Researcher: Which surface does the binder cover on the HTH-type transcriptional activator hxlR from Enterobacterales?

Target: MELSDEQKEKFAAICSALSDEDDGLKREVLTHTGNRWSLSIIYALGTRGPLRHAELGRALAGVTQRMLTRTLRHLERDGLISRHDYQQKYPHPHVEYQLTPIGEGILLNMLPMWEWILSNAAAIRDSRERFGND

Starting minibinder: HSSSSSEDALAFIAEMKAIFEELAKQASPEQLEMIRMFAEFISLFERLVKRAAQGDSSVKENLKRLRRFLRFLAEFFKQMVKSQ

In silico complex, binder last:
């Protein structure tokens, strides 16, 4: 099967945008969709709503405090989550994290990809099994 | 007067909850973790419905995408537990 000239140009533009080393922003945002802890945080905030640091730590099995803090900082820097300090409302420090519209957008735009992965999971498993037998 | 869109969303939520609860009863222990994880998208749908009811028209396309995804998941998991 041969791509049209328009399809080839569109594909080349996408590949160029993803490989742009002078602007790591696009690459870093895309990396969140494949990073275990970034995706887990986005998922937890999307499905459960605003959460505190300790609640996220409990939701993310195996995450260390240092890794959670680092990942939250990166997601906040990239505008995917927001940090809200409610110190005046509570007798103790109370900080919550929540998805921004951008973070929610990433989560909801991944649904077609997850659907595709789930639909093809058996073929992927079969490929892995064949590879291991050789 | 049209409240059918709101009633349709509530009916959909109830349907999805019932389906995922029944799937959880039929699932093997290995399947159950995945089913429970994806069932949490029903909570996301509920929150978006609430935002739409409060006048946030920007969630309309997201509700459509999520409804389609939840339908896909329900059918996917039904086939998965059947084939065990």
């Amino acid at each position: 099967m041969e791509l049209s000239d328009e399809q080839k140009e569109k594909f080349a533009a996408i590949c160029s945008a993803l490989s742009d080393e002078d602007d790591g922003l696009k690459r870093e945002v895309l990396t969140h969709t494949g990073n275990r802890w970034s995706l887990s945080i986005i998922y937890a905030l999307g499905t459960r709503g605003p959460l505190r640091h300790a609640e996220l730590g409990r939701a993310l099995a195996g995450v260390t405090q240092r890794m959670l803090t680092r990942t939250l900082r990166h997601l906040e820097r990239d505008g995917l989550i927001s940090r809200h300090d409610y110190q005046q409302k509570y007798p103790h420090p109370h900080v919550e994290y929540q998805l921004t519209p951008i973070g929610e957008g990433i989560l909801l735009n991944m649904l077609p990809m997850w659907e595709w992965i789930l639909s093809n999971a058996a073929a992927i498993r079969d490929s892995r099994e064949r590879f291991g037998n050789d | 007067h049209s409240s059918s869109s709101s009633e349709d969303a509530l009916a959909f939520i109830a349907e999805m909850k019932a389906i995922f609860e029944e799937l959880a009863k039929q699932a093997s222990p290995e399947q159950l973790e995945m089913i429970r994880m994806f069932a949490e998208f029903i909570s996301l749908f509920e929150r978006l419905v609430k935002r739409a009811a409060q006048g946030d028209s920007s969630v309309k396309e997201n509700l459509k995408r999520l409804r389609r995804f939840l339908r896909f998941l329900a059918e996917f998991f039904k086939q998965m537990v059947k084939s065990q």

Modeller: A largely helical patch, formed by the target's Tyr43 to Pro50 and Glu104 to Ser119. Its nonpolar side chains are bordered by charged ones, and the binder's second and third helices lie across it. All structures and binding effects here are predictions, not laboratory measurements. Each trial alters the binder and is compared with the reference, the best design so far.

Researcher: What do R47V and N62D do to the starting design?

Modeller: Computed binding goes down sharply. Originally, binder Arg47 hydrogen-bonds to the backbone of target Gly46, and binder Asn62 rests against target Leu108. Valine cannot donate that bond, and aspartate would put a charge beside a leucine. Either could hurt, but the variant has no reliable placement to inspect.

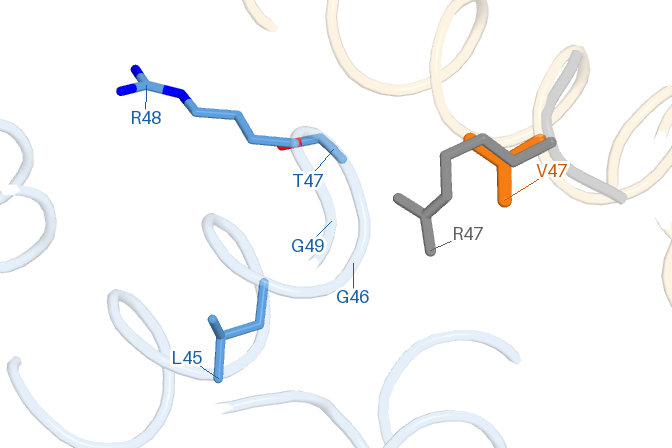
R47V overlaid on the earlier pose near target Gly46 and Thr47, with the old side chain gray, the new one orange and target residues blue. These views use one predicted model apiece and draw its polar contacts as dashes; some don't hold up in repeat predictions, and the text doesn't count them.

Researcher: And E40Y, R47K and F69L?

Modeller: Again, computed binding goes far down. In the reference, binder Glu40 hydrogen-bonds to target Thr47 and forms a salt bridge with target Arg48, while binder Phe69 meets target Leu111 and Trp114. The changes remove that negative charge, shorten Arg47 and shrink Phe69. With the pose uncertain, their effects cannot be separated.

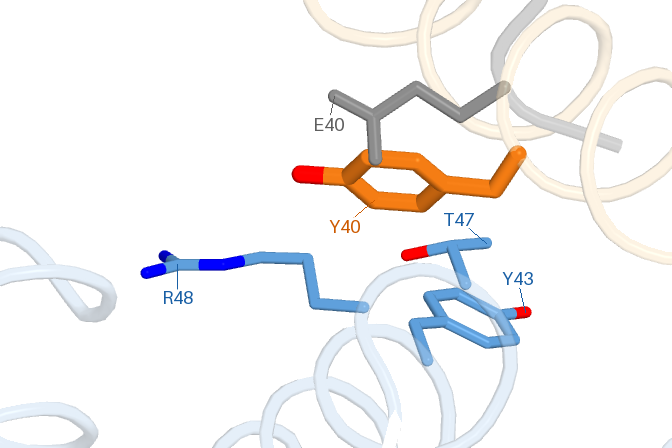
E40Y beside target Tyr43, Thr47 and Arg48.

Researcher: What about L44F with L48H?

Modeller: Computed binding goes up, and both changes enter the reference. Binder Leu44 sits against target Gly46, whereas phenylalanine also reaches Thr47, Leu107 and Leu108. Glycine has no side chain, which plausibly leaves room for a broad ring. Binder His48 only grazes target Glu104, much as the leucine did. The contacts point toward Phe44, though it is not tested alone.

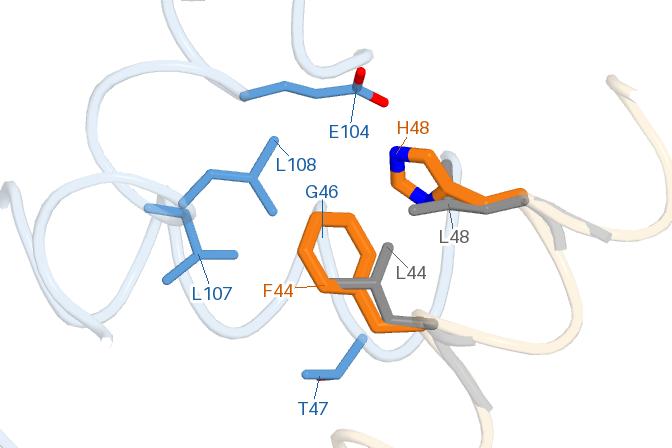
L44F and L48H among target Gly46, Thr47, Glu104, Leu107 and Leu108.

Researcher: How do F44K and L73I fare?

Modeller: They send computed binding steeply down, with no dependable pose. Lysine would bring a charge to where the binder's ring lies against target Leu107 and Leu108, a likely cost. Binder Leu73 only brushes target Leu118, but isoleucine could also disturb the binder's own helix.

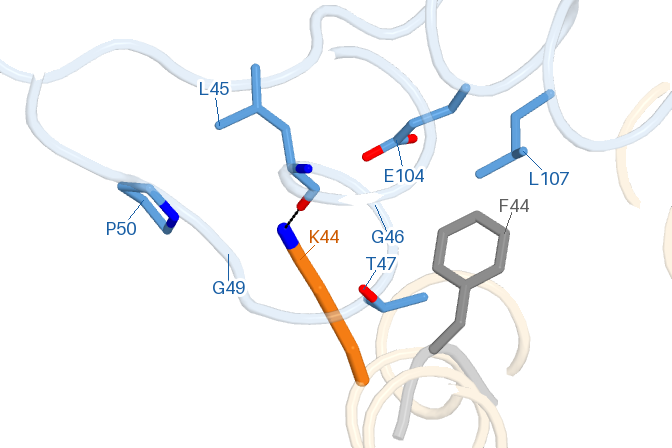
F44K near target Gly46, Thr47, Glu104 and Leu107.

Researcher: Suppose the changes are R65E and F72M.

Modeller: Then computed binding goes down a long way. Binder Arg65 hydrogen-bonds to target Asn109; glutamate loses this bond and just skims target Leu111. It also reverses a charge facing an acidic stretch of the target. Binder Met72 keeps the phenylalanine's partners, target Glu115 and Leu118, though a flexible chain may fit them less snugly.

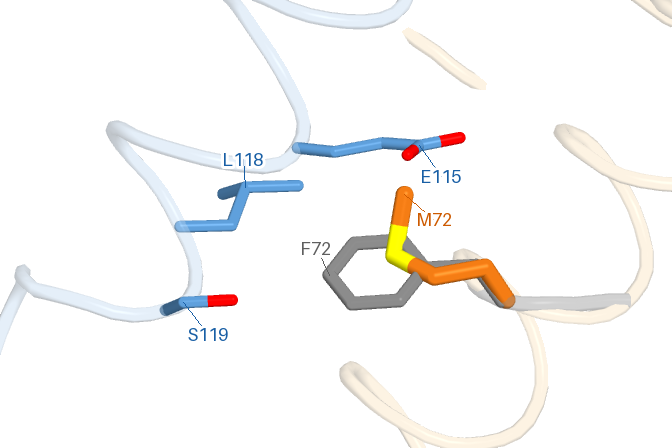
F72M beside target Glu115, Leu118 and Ser119.

Researcher: What happens with F38Q and R47V?

Modeller: Computed binding goes down. Binder Phe38 leans on target Trp114, but the polar glutamine finds no lasting partner. Binder Val47 gives up the arginine's bond to target Gly46 and its contact with Gly49. Hydrogen bonds from binder Met37 and Glu40 also disappear, suggesting that the second helix sits differently.

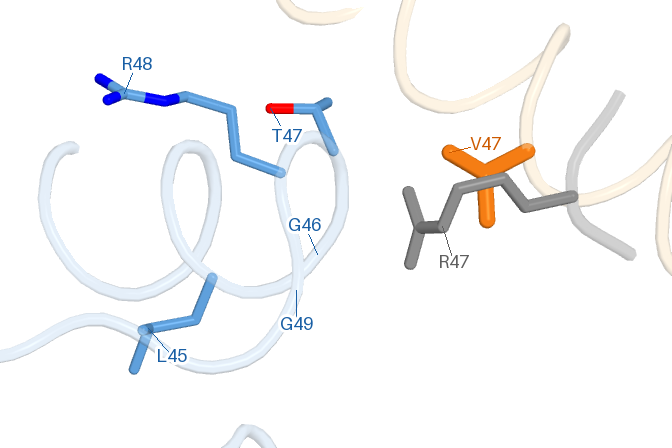
R47V beside target Gly46, Thr47, Arg48 and Gly49.

Researcher: And F44A, H48F and R65K together?

Modeller: Computed binding stays about level, so the reference stands. Binder Ala44 gives up most of the ring's contact, while the new Phe48 settles against target Glu104 and Leu108. One helical turn along, it may compensate for the missing ring. Binder Lys65 preserves the hydrogen bond to target Asn109. Binder Arg47 loses its bond to target Gly46, so that bond is apparently not indispensable.

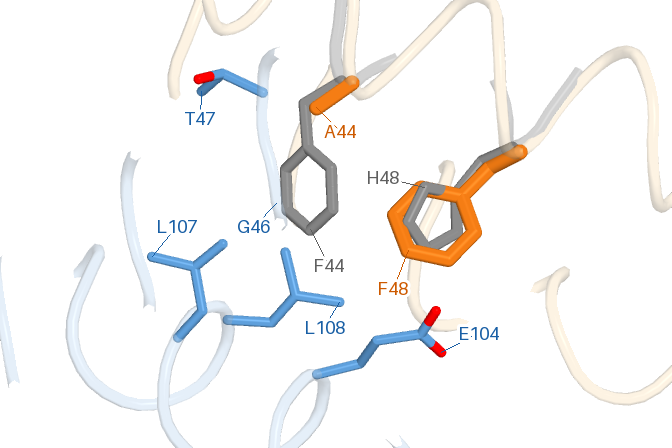
F44A and H48F facing target Gly46, Thr47, Glu104, Leu107 and Leu108.

Researcher: What comes of M37L, N62L and F72Y?

Modeller: A large drop in computed binding, and an unresolved pose. In the reference, binder Met37 makes a backbone hydrogen bond with target Tyr43, Asn62 meets target Leu108, and Phe72 lies against target Glu115 and Leu118. The leucines alter shape or polarity, and tyrosine adds a hydroxyl that needs a partner. These contacts do not reveal the cause.

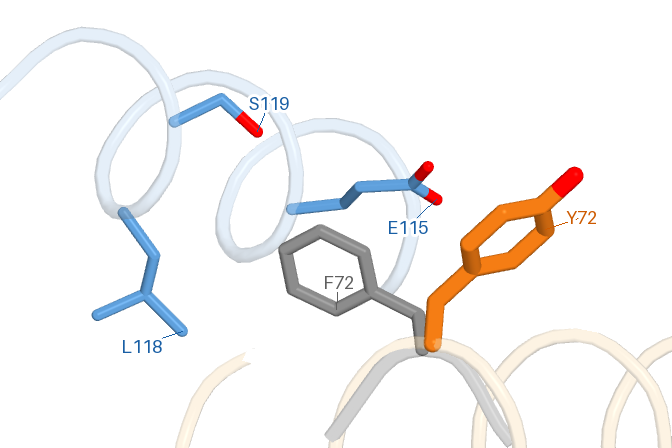
F72Y overlaid on the earlier pose near target Glu115, Leu118 and Ser119.

Researcher: How about R51K, R65Q and L73M?

Modeller: With those, computed binding goes down. Binder Lys51 keeps the arginine's salt bridge to target Glu104, and Met73 gains fuller contact with target Leu118. However, binder Gln65 loses the bond to target Asn109, and neighbouring Leu66 leaves target Leu111. Since lysine keeps that bond and glutamate does not, position 65 seems to suit a long, positive side chain.

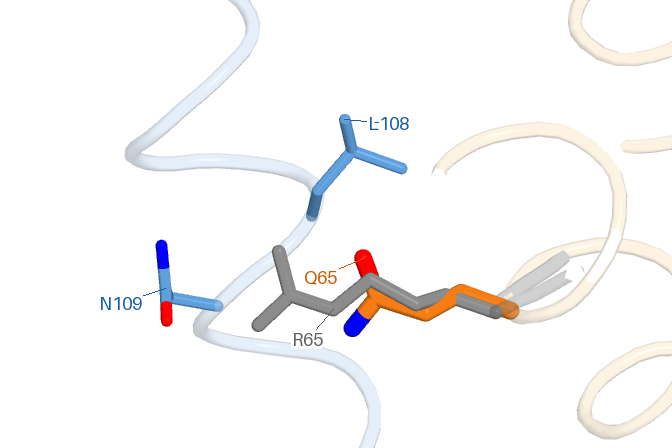
R65Q near target Leu108 and Asn109.

Researcher: What follows from E40D, F44L and N62Y?

Modeller: Computed binding goes down heavily. The shorter binder Asp40 still touches target Thr47 but loses the hydrogen bond and salt bridge. Binder Leu44 retreats to target Gly46, with no ring at position 48 to compensate. Binder Tyr62 meets target Leu108 just as asparagine does. Thinner coverage of the target's leucines is one plausible cause.

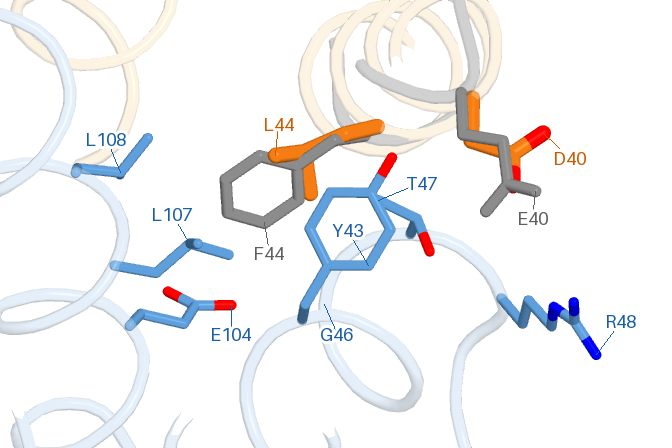
F44L and E40D near target Tyr43, Gly46, Thr47, Arg48, Leu107 and Leu108.

Researcher: And M37F with F76H?

Modeller: Computed binding goes up, making this the new reference. Binder Phe37 retains the backbone hydrogen bond with target Tyr43 and adds contact with that aromatic residue. Binder His76 stays against target Leu118, as the phenylalanine did, and binder Phe38 now reaches Leu118 too. Fuller nonpolar contact may explain the gain, which belongs to the pair.

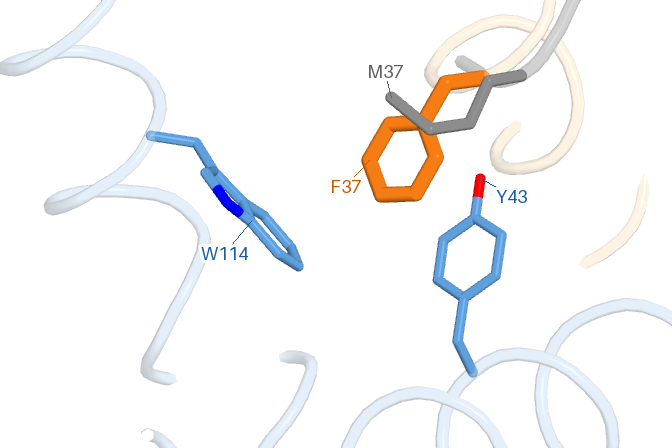
M37F beside target Tyr43 and Trp114.

Researcher: What is the effect of A14K and F41M?

Modeller: Computed binding is essentially unchanged, and neither is kept. Binder position 14, in the first helix, has no stable target contact either way. Binder Met41 holds the phenylalanine's contacts with target Tyr43 and Trp114 but loses Leu111. Binder Phe37 picks up Trp114 as Phe38 lets go, so neighbours seem able to share this surface.

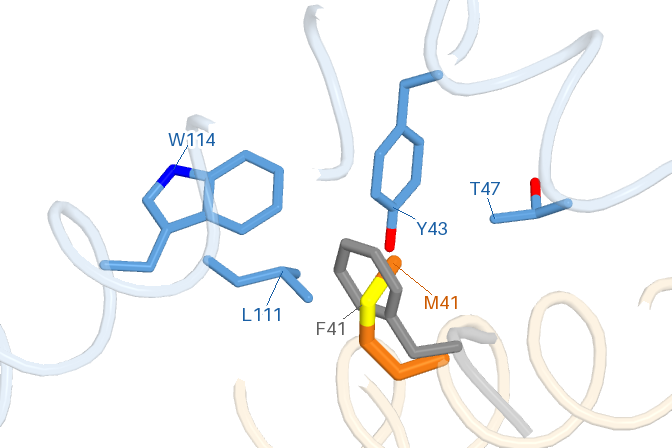
F41M among target Tyr43, Thr47, Leu111 and Trp114.

Researcher: What about R47N and R67E?

Modeller: Here computed binding goes down. Asparagine can donate hydrogen bonds, but binder Asn47 only brushes target Gly46, probably lacking the arginine's reach. Binder Phe38 also leaves target Trp114 and Leu118. Binder position 67 makes no lasting target contact before or after, although its charge reversal could act indirectly.

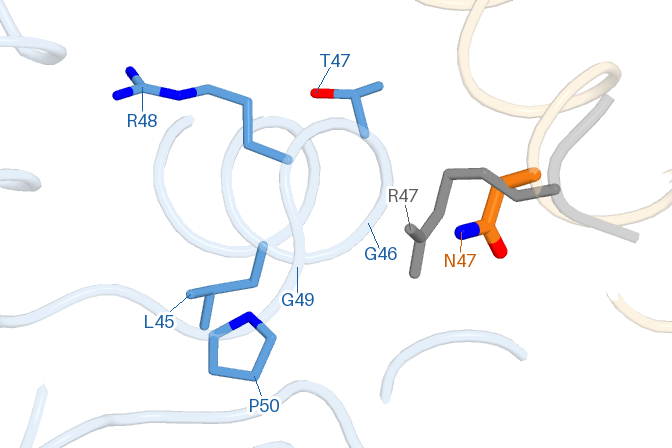
R47N near target Gly46, Thr47, Gly49 and Pro50.

Researcher: And F69V with F72I?

Modeller: Computed binding goes far down. Binder Val69 keeps target Leu111 but loses Trp114, while Ile72 keeps target Glu115 but loses Leu118. The salt bridge from binder Arg68 to target Glu115 breaks too. New contacts from the second helix do not make up for this. These smaller, beta-branched residues probably cover too little and suit a helix less well.

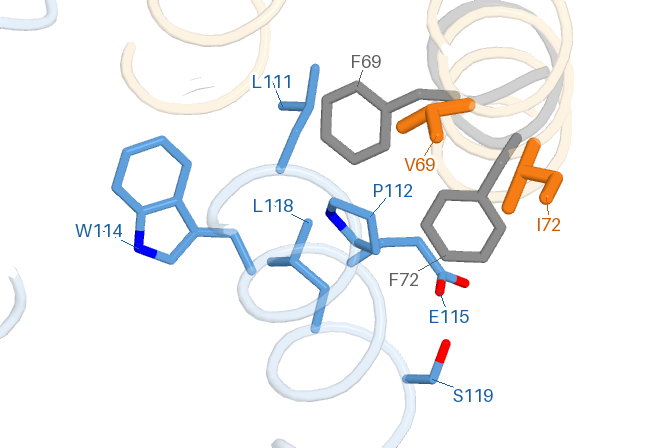
F69V and F72I facing target Leu111, Trp114, Glu115 and Leu118.

Researcher: How do E40D, F41I and F45A turn out?

Modeller: Computed binding goes up, and all three join the reference. Binder Asp40 touches target Tyr43 and Thr47 without the glutamate's hydrogen bond or salt bridge. Binder Ile41 keeps Tyr43 but gives up Leu111 and Trp114, and binder Phe37 gains Trp114. Binder position 45 has no regular target partner either way. These contacts, mostly losses, do not explain the improvement. They do show that Asp40 can be tolerated.

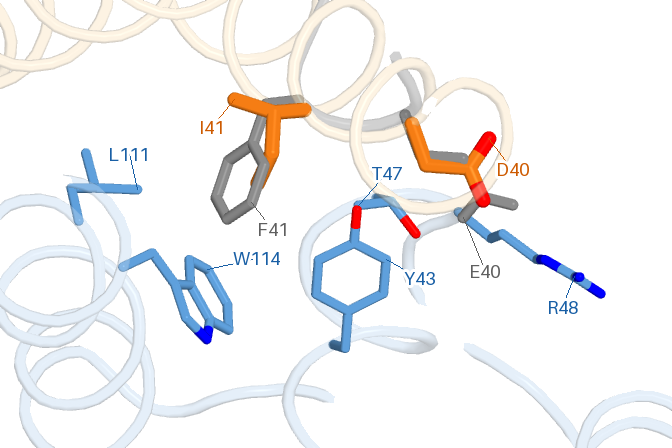
F41I and E40D near target Tyr43, Thr47, Arg48, Leu111 and Trp114.

Researcher: What do F44M and R47K do?

Modeller: They take computed binding sharply down. Binder Met44 retains most of the ring's partners but loses target Glu104. Binder Lys47 keeps the charge yet misses the bond to target Gly46, perhaps because it lacks arginine's broad hydrogen-bonding tip. Binder Arg65 also loses hold of target Leu108.

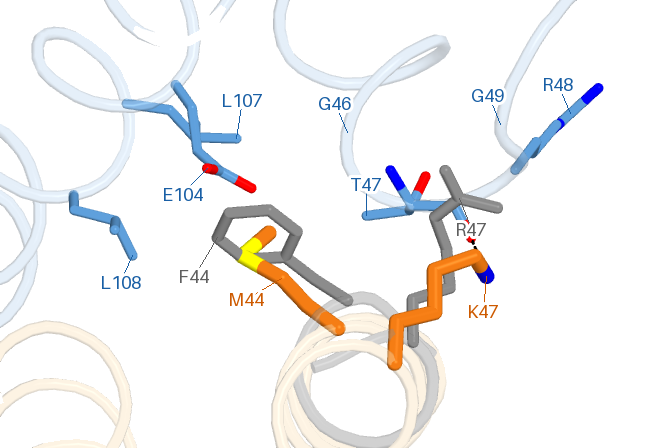
F44M and R47K beside target Gly46, Thr47, Arg48, Glu104, Leu107 and Leu108.

Researcher: Which design is best overall?

Modeller: The one carrying M37F, E40D, F41I, L44F, F45A, L48H and F76H. Its computed binding is far above the start's, and its interface is confidently predicted.

Final design: HSSSSSEDALAFIAEMKAIFEELAKQASPEQLEMIRFFADIISFAERHVKRAAQGDSSVKENLKRLRRFLRFLAEHFKQMVKSQ

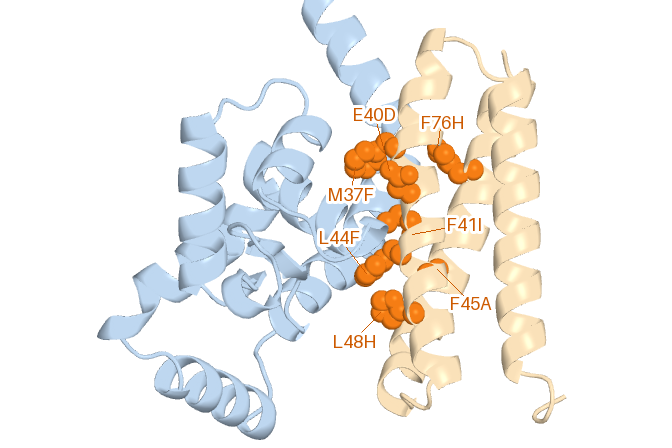
The whole final complex, with the target pale blue, the binder pale orange and side chains that differ from the start as orange spheres.

Researcher: So what does this target want from a binder?

Modeller: The predictions favor aromatic rings over its nonpolar surface: binder Phe37 and Phe38 across target Tyr43, Trp114 and Leu118, and binder Phe69 and Phe72 along target Leu111 to Leu118. Binder Phe44 spans target Gly46, Leu107 and Leu108, and replacing it is tolerated only in the variant with phenylalanine at 48.

Around these, they favor long, positive side chains: binder Arg47 at the backbone of target Gly46, Arg51 at target Glu104, Arg65 or lysine at target Asn109, and Arg68 at target Glu115. Binder positions 40 and 41 accept smaller residues, and 48 and 76 accept histidine.

They argue against a charge at binder position 44, losing the positive charge at 65, shrinking the rings at 69 and 72, or replacing Arg47 or Asn62. Because changes always come in groups, these preferences for individual positions remain inferences.